An aspartate projected from one helix of the target, a bAvd-like domain-containing protein, and the starting antibody Fv gathered lysine and tyrosine side chains around its carboxylate.

Target sequence: MAQYDNLPVFKAIYDLLLEVYQRTRNVPRDLRYTLVQDLKNELLDLMVLVYQANGQREKEPLLRKSLEVFMYVRLRIRLLKDMHHLSIPQFAQLCLKTESISKQLTAWHKYSQKVANEEGKDTETKV

Starting Fv: VH: EVKLEESGGGLVQPGGSMKLSCVASGFTSDSVKINWVRQSPEKGLEWVAEIYYLLDFWVTYYAESVKGRFTISSDKSKRSVYLQMNNLRAEDTGIYFCSLKLELSMYWGQGTLVTVSS VL: QAVVTQESALTTSPGETVTLTCRSSTGAVFFLLNVNWVQEKPDHLFTGLIGGTSNRNPGVPARFSGSLIGDKAALTITGAQTDDEAIYFCALWMLQQWVFGGGTKLTVL

All structures and binding effects described here were computed, and none was measured. Numbering runs sequentially along each chain. Binder residues are marked HC (heavy chain) or LC (light chain), and unmarked residues belong to the target.

That aspartate, Asp38, formed a salt bridge with HC Lys33 and accepted hydrogen bonds from HC Tyr52 and HC Tyr61. Nearby, CDR-H3 met Arg29 and Tyr33, while the LC loops lay mainly along the stretch from Asn41 to Leu49. Each design was made from and compared with the reference, the best sequence up to that point.

Applied to the starting reference, HC D30N was predicted to be binding-neutral. Neither aspartate nor asparagine made a lasting target contact from this CDR-H1 position, so the deleted charge apparently had no partner to lose. Elsewhere, LC Phe30 parted from Phe10. The mutation was not kept.

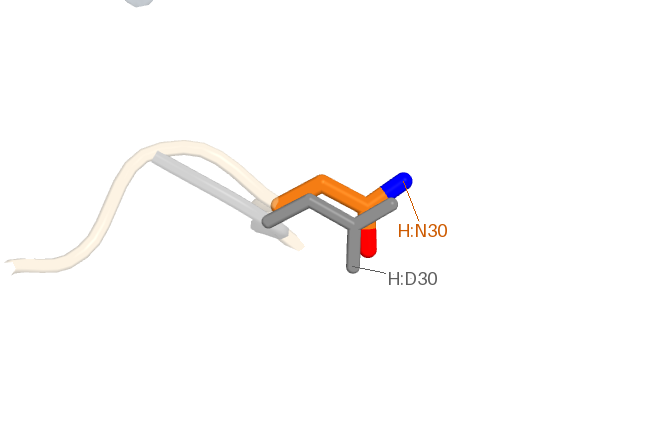
HC D30N, with the old side chain in gray and the new in orange; target residues, blue in the close-ups, were too distant to be drawn here. Dashes in these pictures mark polar contacts in a single prediction; the discussion ignores those that don't recur across predictions.

The binder bearing HC Y52K was modelled to hold the target less well than the reference. In CDR-H2, the tyrosine had rested against Thr34 and Asp38 while hydrogen-bonding to the latter. Lysine formed a salt bridge with Asp38 but gave up that packing, and the contacts of HC Ser31 with Asp30 and HC Leu54 with Leu35 also disappeared. A complementary charge seemingly could not replace a ring that supplied both shape and a polar tip. Tyrosine stayed.

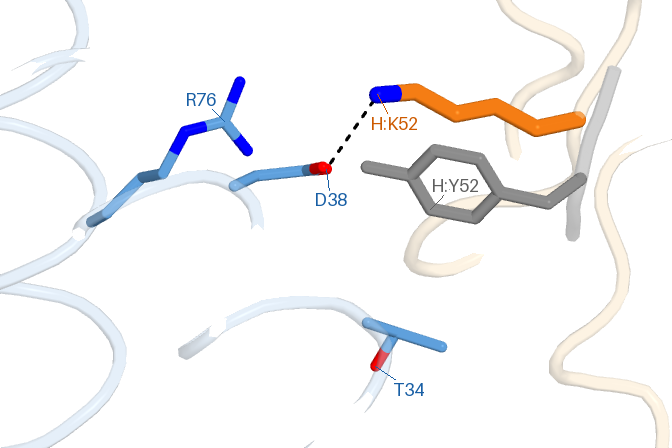
HC Y52K beside target Thr34, Asp38 and Arg76.

LC F30I made predicted binding little different. The CDR-L1 phenylalanine had touched Tyr4, Phe10, Leu44 and Met47, whereas the smaller isoleucine reached only Leu44. The shrunken footprint did not explain the even result, unless the ring's extra contacts had been worth little. The reference was unchanged.

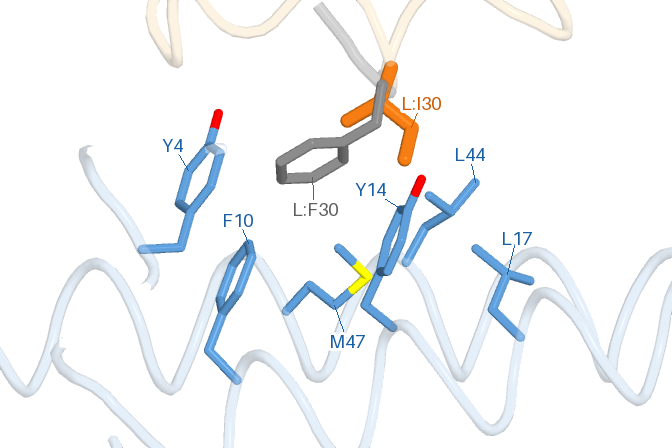
LC F30I with target residues including Tyr4, Phe10, Leu44 and Met47.

When HC E103S was tried, binding dropped in the model. This CDR-H3 glutamate had paired with Arg29 and lain against Tyr33. Serine preserved the Tyr33 contact but, being short and uncharged, could not sustain the salt bridge. Loss of the ion pair was the likely cost, and glutamate was retained.

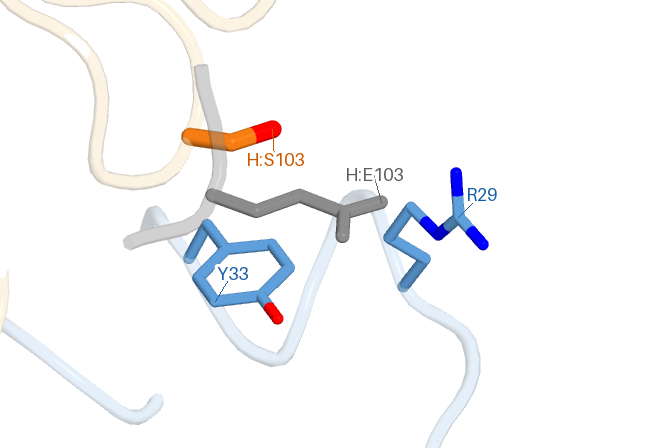
HC E103S beside target Arg29 and Tyr33.

With LC V29L, affinity was expected to increase. Neither valine nor leucine engaged the target consistently from this CDR-L1 position, so direct contacts offered no explanation. The longer side chain may have altered how the loop sat against its own domain. This design became the reference.

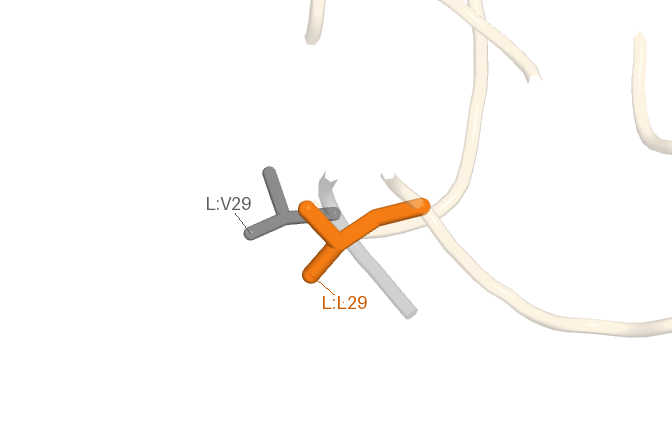
LC V29L, with no target residue near enough to draw.

Applied to the new reference, HC V32I was computed to be roughly neutral. The mutation added a methylene group in CDR-H1, where neither residue maintained contact with the target. The extra bulk was presumably accommodated without consequence for the interface, and valine remained.

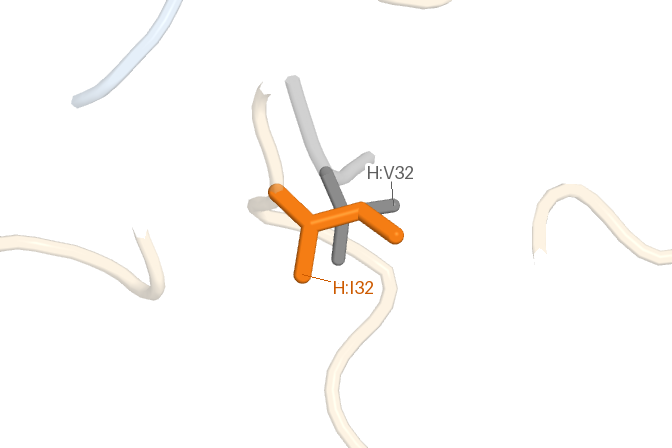
HC V32I, with no target residue in drawing range.

The binder carrying HC K33N was predicted to bind far worse than the reference. There, the CDR-H1 lysine formed its salt bridge with Asp38 and also donated a hydrogen bond to Gln37. With asparagine, the Fv could not be placed reliably on the target, so no new contacts could be described. A short, neutral amide has neither the reach nor the charge of lysine, which suggested that the mutation had removed an anchor of the complex. It was discarded.

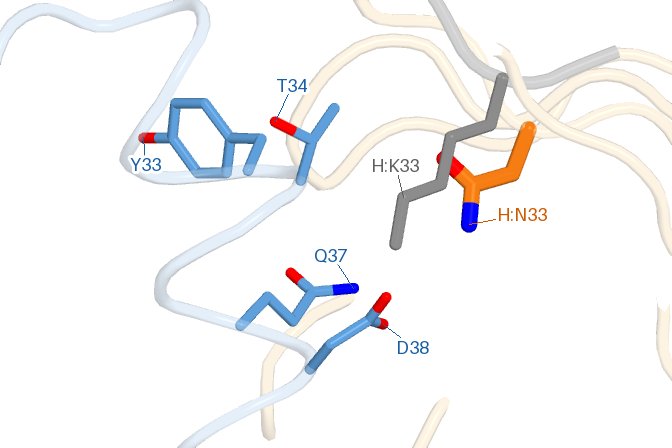
HC K33N with target Tyr33, Thr34, Gln37 and Asp38.

HC S29I left modelled binding about the same. Serine at this CDR-H1 position had hydrogen-bonded to target Asp30, and isoleucine, lacking a hydroxyl, found no regular partner. An exposed hydrogen bond competes with water and often yields little net benefit, as may have been the case here. The reference kept serine.

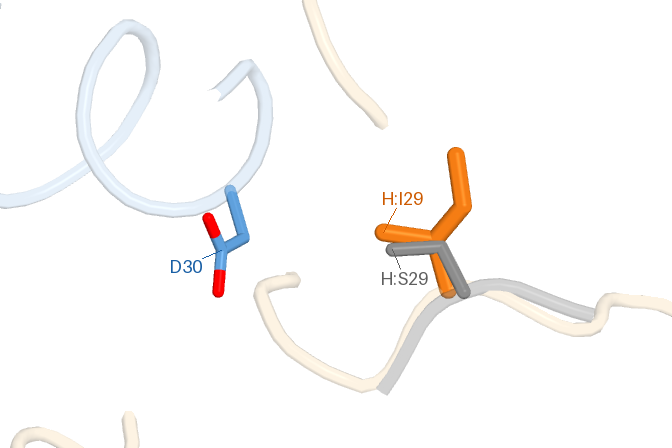
HC S29I beside target Asp30.

On introduction of LC L95S, computed binding fell. In CDR-L3, leucine had made a backbone hydrogen bond to Asp45 and nestled against Asp45 and Leu49. Serine kept the hydrogen bond but lost the packing. The nonpolar side chain therefore appeared to contribute something that the backbone alone could not, and leucine was kept.

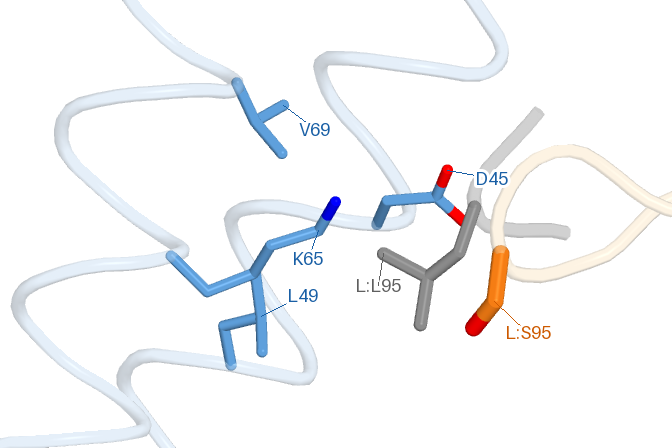
LC L95S among target Asp45, Leu49, Lys65 and Val69.

In the case of LC M94F, affinity was predicted to rise. The reference methionine, also in CDR-L3, only grazed Asp45, whereas phenylalanine settled against both Asp45 and Val48. A broad, rigid ring probably covered this part of the helix more effectively than a slender, flexible chain. The mutation joined LC V29L in the reference.

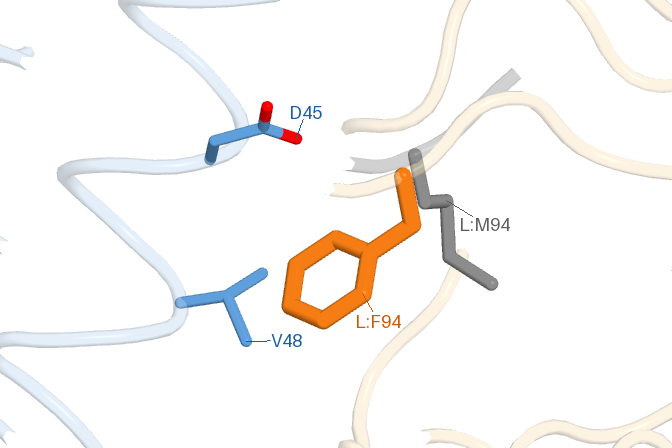
LC M94F beside target Asp45 and Val48.

Added to this reference, HC S31A neither favored nor disfavored predicted binding appreciably. Serine and alanine both leaned on target Asp30 from CDR-H1. The contact seemed to have no need of the hydroxyl, but removing it gained nothing, and the mutation was not carried forward.

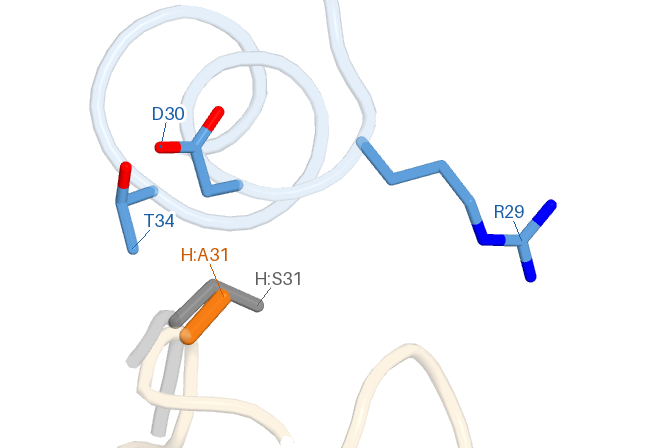
HC S31A with target Arg29, Asp30 and Thr34.

The design bearing LC L32W was expected to bind about as well as the reference. Leucine in this CDR-L1 position had no persistent target contact. The much larger tryptophan merely brushed Leu44, while LC Phe30 lost touch with Tyr4. The added aromatic surface apparently found little to fit against, and leucine stayed.

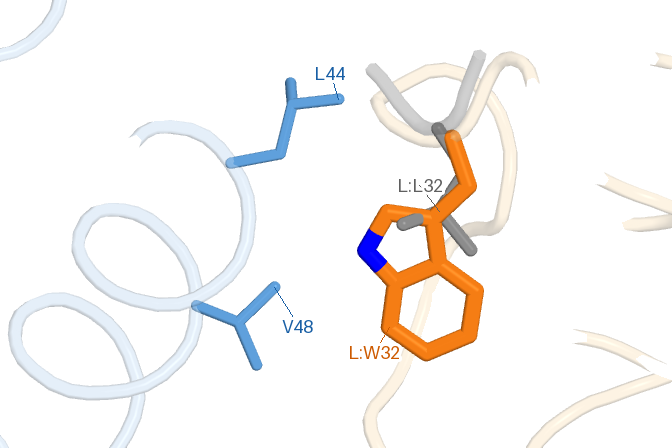
LC L32W beside target Leu44 and Val48.

LC Q96H made predicted binding stronger. In the reference, this CDR-L3 glutamine had only glancing contact with Glu42, Asp45 and Tyr72. Histidine hydrogen-bonded to Glu42 and fitted against both Glu42 and Tyr72, although the contact between LC Phe30 and Tyr4 was again lost. Imidazole combines a hydrogen-bond donor with a flat face, which plausibly suited a site bordered by a carboxylate and an aromatic ring. The mutation was adopted.

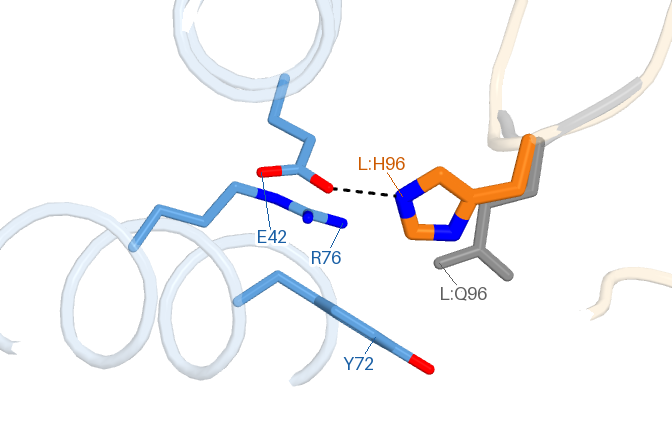
LC Q96H with target Glu42, Tyr72 and Arg76.

When HC L55V was tried, binding held steady in the model. Leucine and valine each contacted Met83 from CDR-H2, so the shorter aliphatic side chain seemed sufficient for this nonpolar contact. The reference kept leucine.

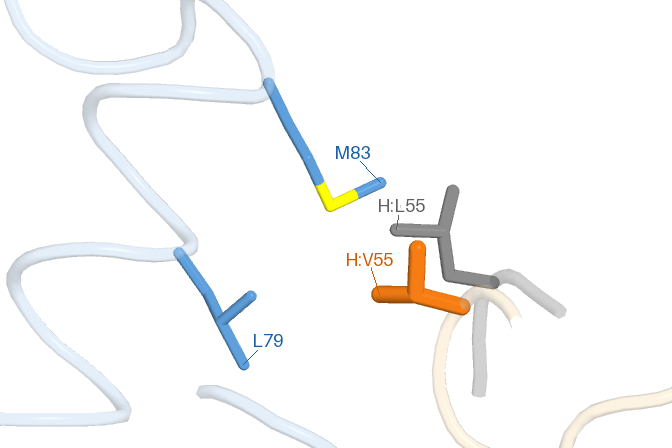
HC L55V beside target Leu79 and Met83.

The best design overall was LC V29L+M94F+Q96H, with the HC unchanged. It was predicted to bind far better than the starting Fv, and its interface was modelled with confidence.

Final Fv: VH: EVKLEESGGGLVQPGGSMKLSCVASGFTSDSVKINWVRQSPEKGLEWVAEIYYLLDFWVTYYAESVKGRFTISSDKSKRSVYLQMNNLRAEDTGIYFCSLKLELSMYWGQGTLVTVSS VL: QAVVTQESALTTSPGETVTLTCRSSTGALFFLLNVNWVQEKPDHLFTGLIGGTSNRNPGVPARFSGSLIGDKAALTITGAQTDDEAIYFCALWFLHQWVFGGGTKLTVL

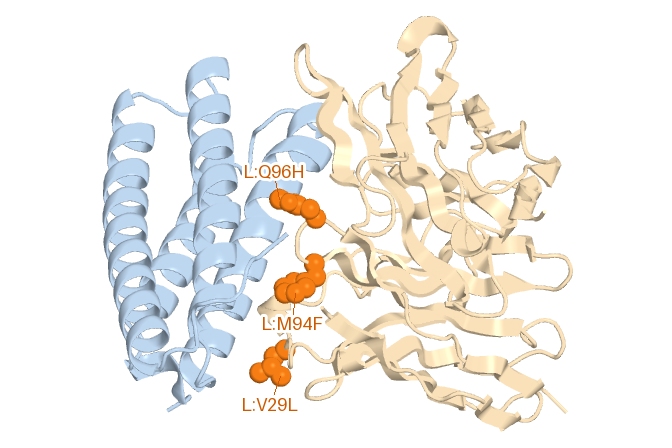
The whole final complex, with the target in pale blue, the binder in pale orange and the side chains of LC V29L+M94F+Q96H as orange spheres.

Taken together, the predictions favored a binder that met the target's charges with the HC and covered the adjoining helical surface with CDR-L3. The clearest requirement was a long, positive side chain at HC 33, facing Asp38 and Gln37. Supporting it were an aromatic hydrogen-bond donor at HC 52, against Thr34 and Asp38, and an acidic residue at HC 103, opposite Arg29. In the LC, the preferred residues were phenylalanine at 94 over Asp45 and Val48, leucine at 95 against Asp45 and Leu49, and histidine at 96 beside Glu42 and Tyr72. Leucine was also favored at LC 29, for reasons the contacts did not reveal. Other residues in the final interface, including HC Tyr61, HC Leu104 and LC Trp93, were never varied, so their worth remained unknown.

The substitutions tried at HC 29 to 32, HC 55, LC 30 and LC 32 were tolerated without predicted gain. The changes to avoid, according to the predictions, were short neutral residues in place of the charges at HC 33 and HC 103, lysine in place of the ring at HC 52, and a small polar side chain at LC 95.